# Minibinder variants against a SpoIIAA-like protein

The target is a SpoIIAA-like protein from Pontibacter.

Target sequence: MQLLETLYLNDISRIATDRQHGILANTWLRPVEHSEMLETAERISQLLQESNIDKLLLNAMAIGKLLPYTKEWLSTTYYKSLSDLGLKKLARVLPENVFNRLSFEAVVTRAEALGCVNFEVKNFTSDEAALRWLRD

Starting binder sequence: MSVIEQIRNKTREYFPEDDDEIRWTVRHKKSDGSIYVVEFRLRKDYDSKNYNKKTEFFTILDNIGDEIRDLGNIEFHILYEGSDELIKLR

Structure prediction before any mutation:
Amino acid sequence: MQLLETLYLNDISRIATDRQHGILANTWLRPVEHSEMLETAERISQLLQESNIDKLLLNAMAIGKLLPYTKEWLSTTYYKSLSDLGLKKLARVLPENVFNRLSFEAVVTRAEALGCVNFEVKNFTSDEAALRWLRD
Amino acid sequence: MSVIEQIRNKTREYFPEDDDEIRWTVRHKKSDGSIYVVEFRLRKDYDSKNYNKKTEFFTILDNIGDEIRDLGNIEFHILYEGSDELIKLR
């Protein structure tokens, strides 16, 4: 597995890139509040736009429980903004915890029903599997 | 009130026990009685080509999950009626 180049790191997230394959990878490092989710999401969007990157890995292994209005915002606003930026693929790395998996399924199925998702979405249990799919 | 009955009460808020499209039960897992199983059996044509039904079902399950996740070790098992294979989440 090749190491990705770190672009940004704080106590909330690490954002790295594989410029050769046009991938941006965000890893949440701990559970986050709604405002922290919004801040991280905005930074991801800025980096995608600035780098002309169209493939995104979101590692949510450590994210914890999502608040209802955070899930609503993801479904109705954030996934649409990723589509508007021209995203092609989203890989989500999720824990095997059923409640987190249900939350992310509900978010994406609602976003799809609203017509907000113009990219492929797949879930994985490891960064390695996700990167392989994104590089394919 | 028992953990089983607490889970039943929350599930019942969203799915009537006499619903003919979705049957559900709450039980201890046979292989590990410390685990609670909420099992949903969907009629074969429940979410055929109506994406809104699938979205509604997962939204409701997510709401139930948010309310019960702290009660214990819980699994959700989702099957189509007549099948032994669990539906896998994405």

All structures and outcomes here are computed predictions rather than measurements, and real binding may differ.

## Round 1: D66R

Checked in silico, D66R looks like a major downgrade from the starting design, which remains the current lead. Asp66, on the binder's second helix, forms a salt bridge with target Lys71 and lies against target Lys65, with which it shares a backbone hydrogen bond. With arginine there, the binder cannot be placed on the target with confidence. The likely cause is that a positive side chain now faces two lysines, turning attraction into repulsion.

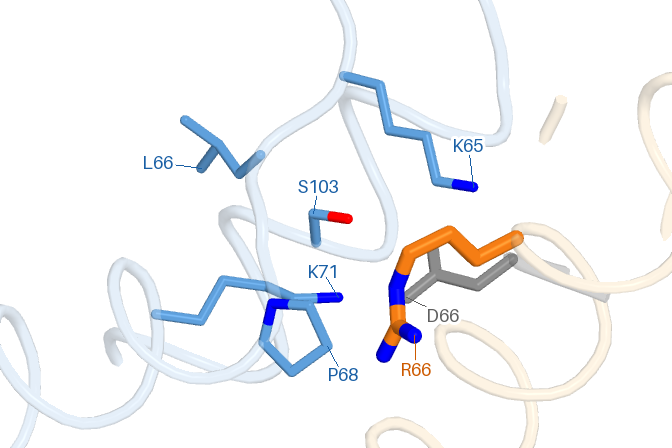
D66R laid onto the earlier design's pose, with the old side chain in gray, the new one in orange, and target Lys65, Leu66, Pro68, Lys71 and Ser103 in blue. The close-ups each come from a single predicted structure, whose polar contacts are dashed; the text follows the consensus of the predictions, so the two can differ.

## Round 2: D62L

The D62L variant's affinity is estimated to be far lower than that of the current lead, and the mutation is dropped. Binder Asp62, one helical turn from Asp66, also pairs with target Lys71, while hydrogen bonding to Ser103 and touching Ala106. The leucine variant has no reliable binding pose. Leucine can make neither polar interaction, and it probably crowds a greasy group against target side chains that need polar partners.

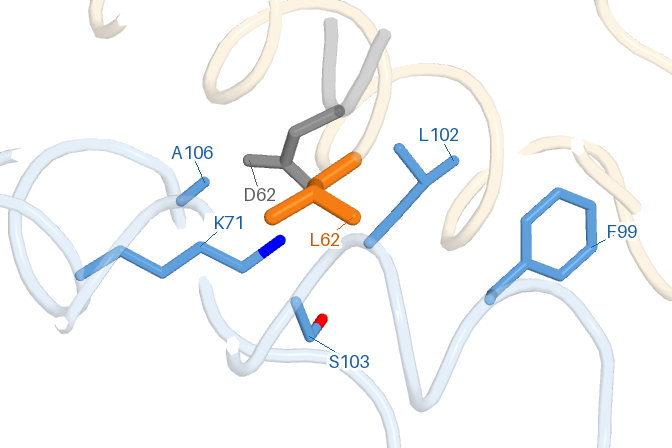
D62L with target Lys71, Phe99, Leu102, Ser103 and Ala106.

## Round 3: R90W

Versus the current lead, R90W is predicted to bind far worse, so arginine stays. Arg90, the binder's last residue, forms salt bridges with target Glu105 and Glu112, rests against Val108, and has backbone hydrogen bonds with Glu105 and Asn123. No convincing complex emerges with tryptophan. A rigid, neutral ring seems a poor substitute for a flexible, positive side chain that can reach both glutamates.

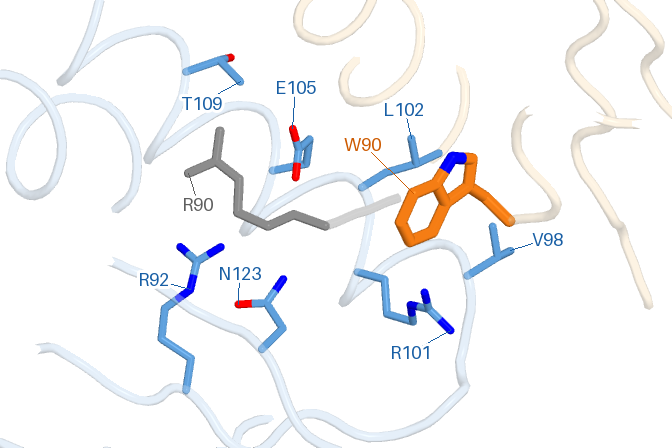
R90W laid onto the earlier design's pose, with target residues including Arg101, Glu105, Thr109 and Asn123.

## Round 4: R69D

One would expect the R69D variant to bind the target far more weakly than the current lead, and it is set aside. Arg69, on the binder's second helix, lies against target Lys65 and Phe99 and hydrogen bonds to Asn100. With aspartate, the binder's placement becomes uncertain. The mutation both shortens the side chain and reverses its charge, and this round cannot separate the two effects.

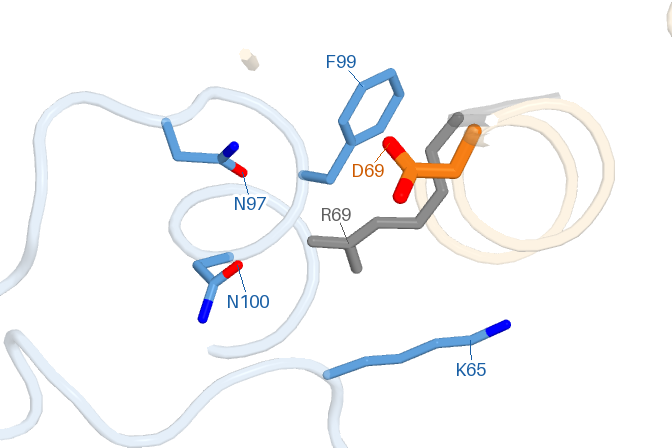
R69D laid onto the earlier design's pose, with target Lys65, Asn97, Phe99 and Asn100.

## Round 5: Y51K

In silico, Y51K looks like an upgrade, and the variant becomes the current lead. Tyr51, on the binder's second helix, hydrogen bonds to target Glu112 and touches Ala113, whereas Lys51 makes no consistent contact in this model. Elsewhere, binder Asp62 gains a contact with target Leu102 and a hydrogen bond to the Ser103 backbone, while binder Thr55 loses touch with target Arg110.

A positive charge near Glu112 may be favorable even without a fixed pairing, or removing the ring may let the helix settle differently. The contacts do not establish either explanation.

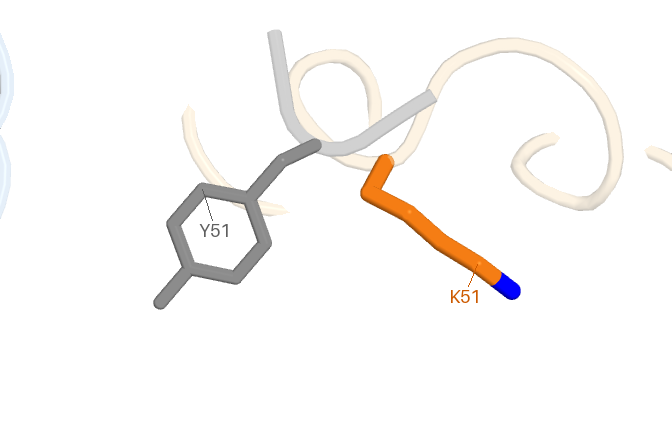
Y51K with the old binder laid onto the new pose and no target residue close enough to draw.

## Round 6: D66K

The estimated affinity of the D66K variant is far below that of the current lead, so Asp66 is kept. The aspartate engages target Lys65 and Lys71, and replacing it with lysine leaves no dependable pose. Lysine and arginine differ in shape but share a charge and fare alike here, which supports the idea that this part of the target needs an acidic partner.

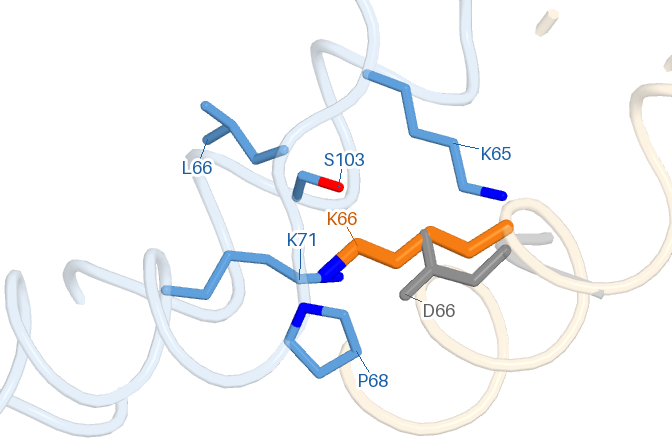
D66K laid onto the earlier design's pose, with target Lys65, Leu66, Pro68, Lys71 and Ser103.

## Round 7: F76I

Versus the current lead, F76I binds better in the prediction and is carried forward alongside Y51K. Phe76, on the binder's third strand, meets a hydrophobic patch made of target Val98, Phe99 and Leu102. Ile76 reaches only Phe99. Meanwhile, binder Thr55 regains target Arg110, binder Leu89 picks up target Glu105, and binder Asp62 loses target Leu102.

The residue touches less of the target, yet the design improves. One plausible reading is that isoleucine keeps the site hydrophobic while its smaller size lets the surrounding interface fit more comfortably.

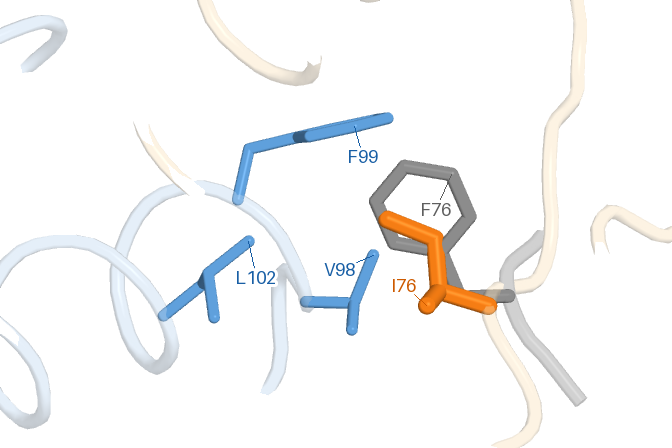
F76I with target Val98, Phe99 and Leu102.

## Round 8: I74V

The I74V variant would be expected to bind more weakly than the current lead, and it is not kept. Ile74, also on the binder's third strand, sits against target Phe99, and valine preserves that contact. Since the partner is unchanged, the contacts alone do not explain the loss. Valine is one carbon smaller and may simply cover the aromatic ring less snugly.

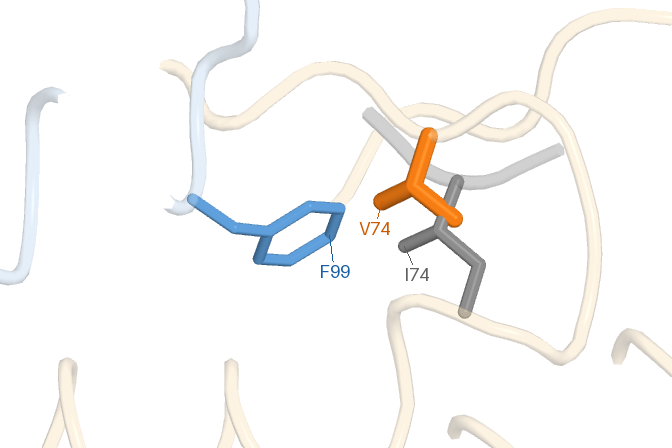
I74V with target Phe99.

## Round 9: D20E

Checked computationally, D20E looks like a wash, and the current lead stands. Position 20 is in a binder loop, where neither aspartate nor glutamate makes lasting contact with the target. Lengthening a side chain outside the interface while keeping its charge would be expected to matter little.

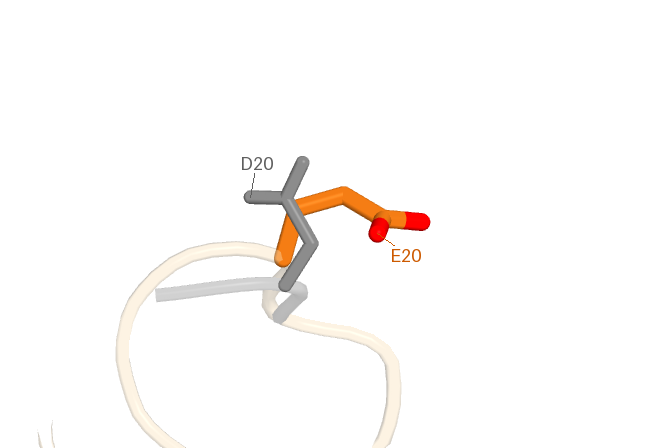
D20E, with no target residue near enough to show.

## Round 10: R90S

The R90S variant's affinity is estimated to be lower than that of the current lead, so Arg90 remains. Serine keeps the backbone hydrogen bonds with target Glu105 and Asn123 and adds hydrogen bonding to Glu105, but it gives up the salt bridges to Glu105 and Glu112 and the contact with Val108. Binder Thr55 gains a hydrogen bond to the backbone of target Thr109, while binder Asp66 loses its backbone hydrogen bond with target Lys65. The new neutral interactions apparently do not make up for the lost charge pairing.

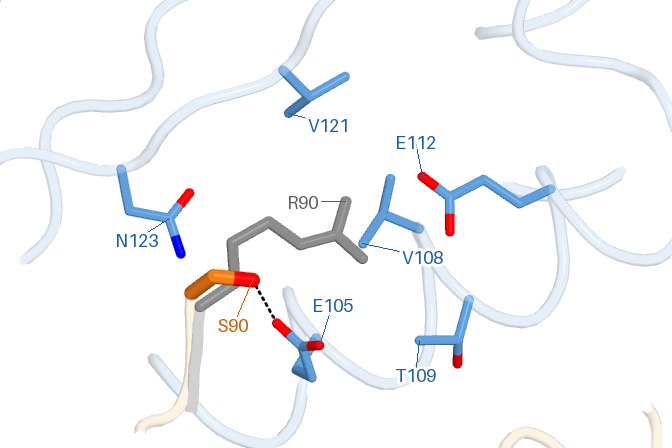
R90S with target Glu105, Val108, Thr109, Glu112, Val121 and Asn123.

## Round 11: R69D

Versus the current lead, which now carries Y51K+F76I, R69D is again predicted to bind far worse and is dropped. This time the pose is clear enough to read. Binder Asp69 still touches target Phe99 but lacks arginine's contact with Lys65 and its hydrogen bond to Asn100. An acid might seem a natural partner for Lys65, yet no salt bridge appears, perhaps because aspartate is too short to reach it.

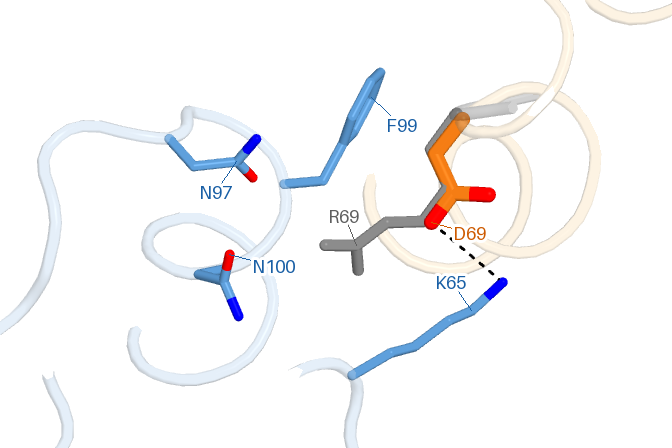
R69D with target Lys65, Asn97, Phe99 and Asn100.

## Round 12: R90Y

One would expect R90Y to bind the target more weakly than the current lead, which stays as it is. Binder Tyr90 only grazes target Arg101, Glu105 and Asn123, with none of arginine's salt bridges or backbone hydrogen bonds. Its neighbor Leu89 also loses contact with target Glu105. Tryptophan, serine and tyrosine span a wide range of sizes and all fall short, which points to the missing positive charge as their shared problem.

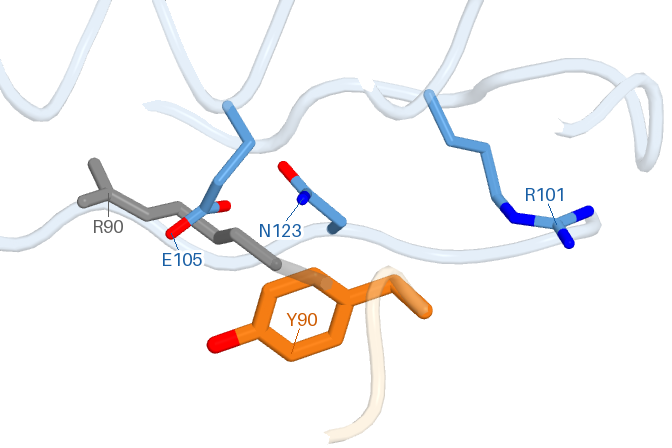
R90Y with the old binder laid onto the new pose, beside target Arg101, Glu105 and Asn123.

## Round 13: R69N

Modelled in silico, R69N looks like a large downgrade and is not adopted. Like aspartate, binder Asn69 keeps only the contact with target Phe99, losing Lys65 and Asn100. Binder Arg90 also comes close to the like charge of target Arg92. Because asparagine is neutral, negative charge alone is unlikely to explain the losses at position 69. Arginine's reach, its positive hydrogen-bonding tip, or both seem to be needed.

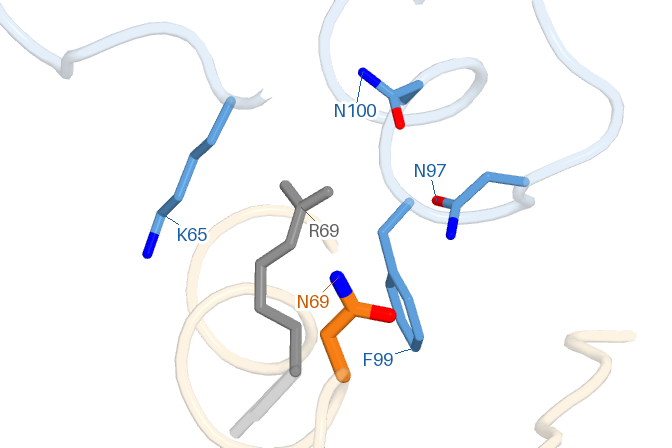
R69N with target Lys65, Asn97, Phe99 and Asn100.

## Round 14: K30E

The K30E variant's affinity is estimated to be close to that of the current lead, and Lys30 is retained. This binder loop position has no persistent target contact before or after the mutation. Charge reversal, so costly at binder position 66, appears harmless where the side chain has no partner on the target.

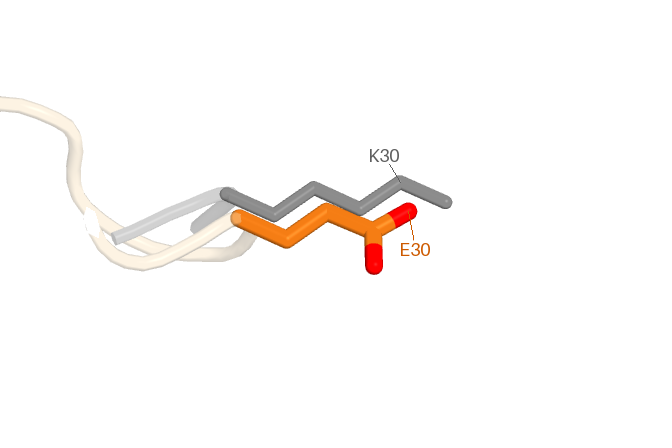
K30E, with no target residue within drawing distance.

## Round 15: T55A

Versus the current lead, T55A is computed to bind better, making Y51K+T55A+F76I the new lead. Thr55, on the binder's second helix, touches target Thr109 and Arg110, while alanine touches only Thr109. Binder Lys54 and Phe58 now also meet Thr109, although binder Arg90 loses its contact with target Val108.

The smaller side chain may allow the binder and target helices to approach each other, bringing neighboring residues into play. Alanine also favors helical structure more than the beta-branched threonine does, which could contribute.

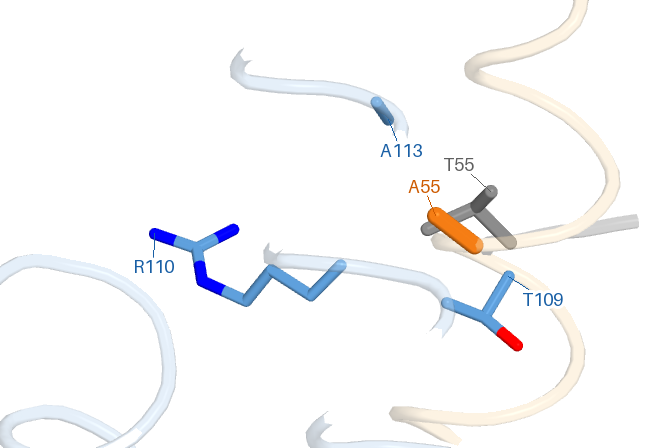
T55A with target Thr109, Arg110 and Ala113.

## Round 16: D62G

Compared with the current lead, the D62G variant is expected to bind more weakly, so Asp62 stays. Glycine makes only glancing contact with target Lys71, Leu102 and Ser103, and aspartate's salt bridge and hydrogen bond disappear. Binder Asn63 now hydrogen bonds to target Lys71 and touches Pro68, and binder Ala55 reaches target Arg110. However, binder Lys54 and Ile68 part from target Thr109 and Phe99, respectively.

Asn63 may partly stand in for the aspartate. Still, both glycine and leucine do worse at position 62, suggesting that the carboxylate itself matters.

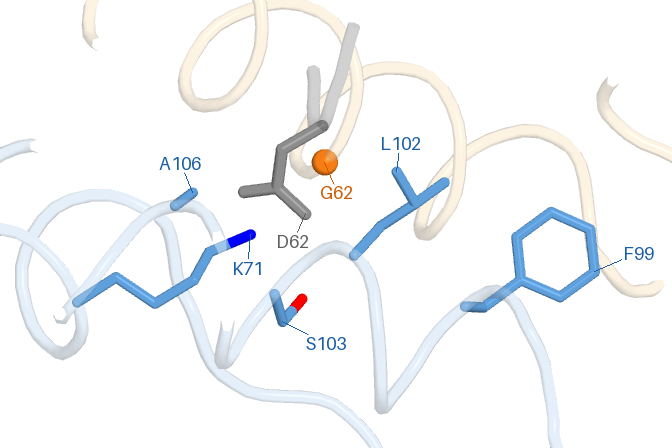
D62G with target Lys71, Phe99, Leu102, Ser103 and Ala106.

## Round 17: L61V

In silico, L61V looks like an even trade and is not carried forward. Both leucine and valine contact target Leu102 from the binder's second helix. Binder Asp62 gains a hydrogen bond to the backbone of target Ser103 and binder Ile76 reaches target Val98, while binder Phe58 loses Leu102. These shifts may cancel out, and either aliphatic side chain seems adequate here.

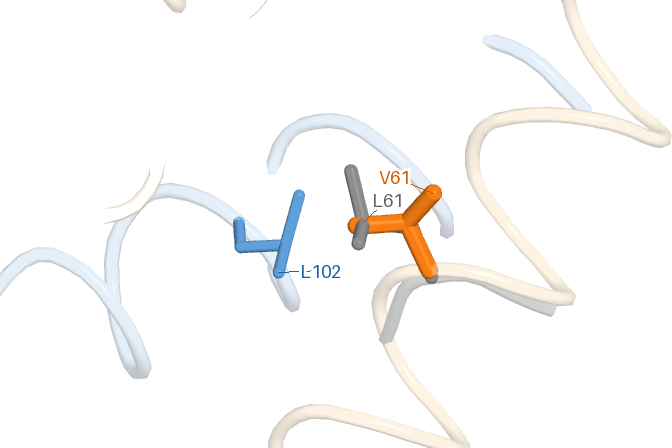
L61V with target Leu102.

## Round 18: S48L

The S48L variant's affinity is estimated to be higher than that of the current lead, which it replaces. Neither serine nor leucine at this binder loop position holds a contact with the target. Elsewhere, binder Ile76 gains target Val98, and binder Arg90 regains target Val108 while nearing the positive Arg92. Binder Phe58 loses target Thr109. The benefit is presumably indirect, perhaps through the shape of the loop preceding the second helix, but the contacts give no clear explanation.

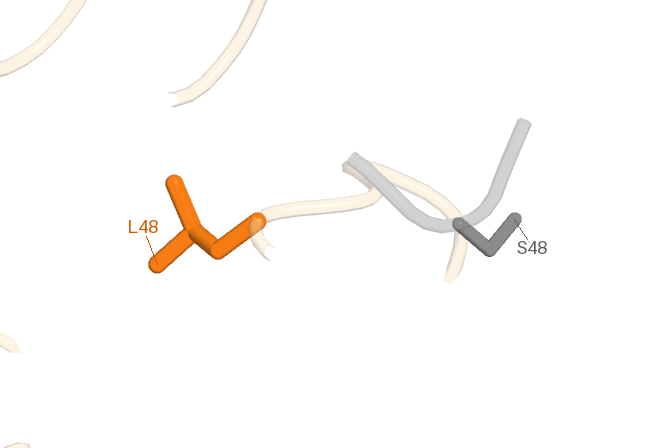
S48L with the old binder laid onto the new pose and no target residue near enough to draw.

## Round 19: F15I

Versus the current lead, F15I is predicted to bind about equally well, and Phe15 is kept. The position lies in a binder loop and makes no stable target contact with either side chain. Exchanging one hydrophobic residue for another here appears to have little bearing on the interface.

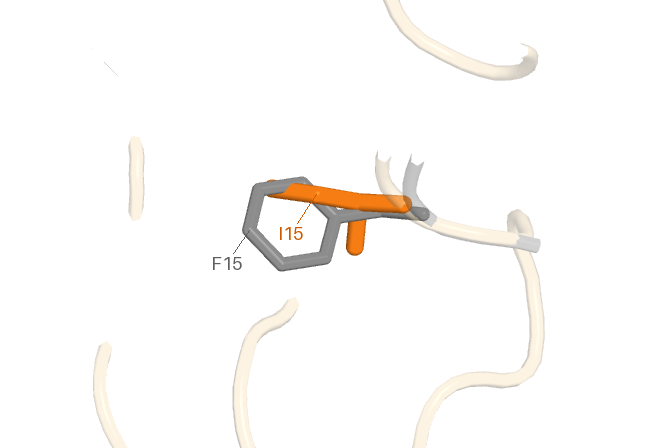
F15I, with no target residue close enough to appear.

## Final design

The best design in the series is the round 18 variant, S48L+Y51K+T55A+F76I. It is predicted to bind far better than the starting design, and its interface is modelled with confidence.

Final binder sequence: MSVIEQIRNKTREYFPEDDDEIRWTVRHKKSDGSIYVVEFRLRKDYDLKNKNKKAEFFTILDNIGDEIRDLGNIEIHILYEGSDELIKLR

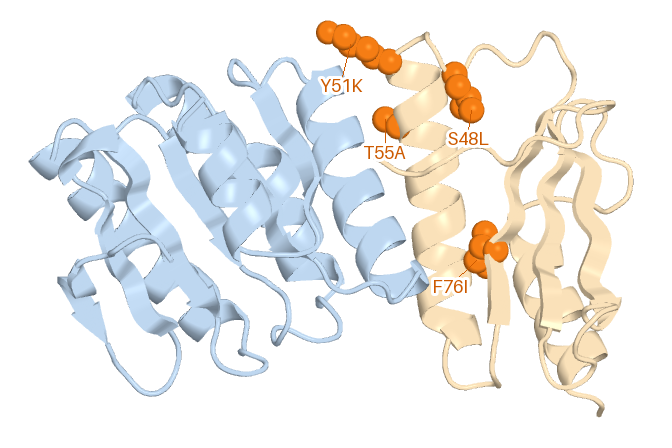
The whole final complex, with the target in pale blue, the binder in pale orange, and the side chains that differ from the start as orange spheres.

## What this target wants from a binder

The predictions favor charged residues matched to separate parts of the target. Binder Asp62 and Asp66 pair with target Lys71 and also engage Ser103 and Lys65, respectively. Binder Arg69 spans target Lys65, Phe99 and Asn100. Binder Arg90 bridges target Glu105 and Glu112, and in the final model binder Lys54 pairs with Glu105 too.

The target's Val98, Phe99 and Leu102 call for hydrophobic cover, supplied by binder Phe58, Leu61, Ile68, Ile74, Ile76 and Leu89. Isoleucine is favored over valine at 74 and over phenylalanine at 76, while 61 accepts leucine or valine. The predictions also prefer a small alanine at 55, facing target Thr109. For less clear reasons, they favor leucine at 48 and lysine at 51, the latter touching target Ala113 in the final model.

The changes to avoid in the binder, on these predictions, are a positive charge at 66, loss of the acid at 62, short polar side chains at 69, and neutral replacements at 90, whether small or aromatic.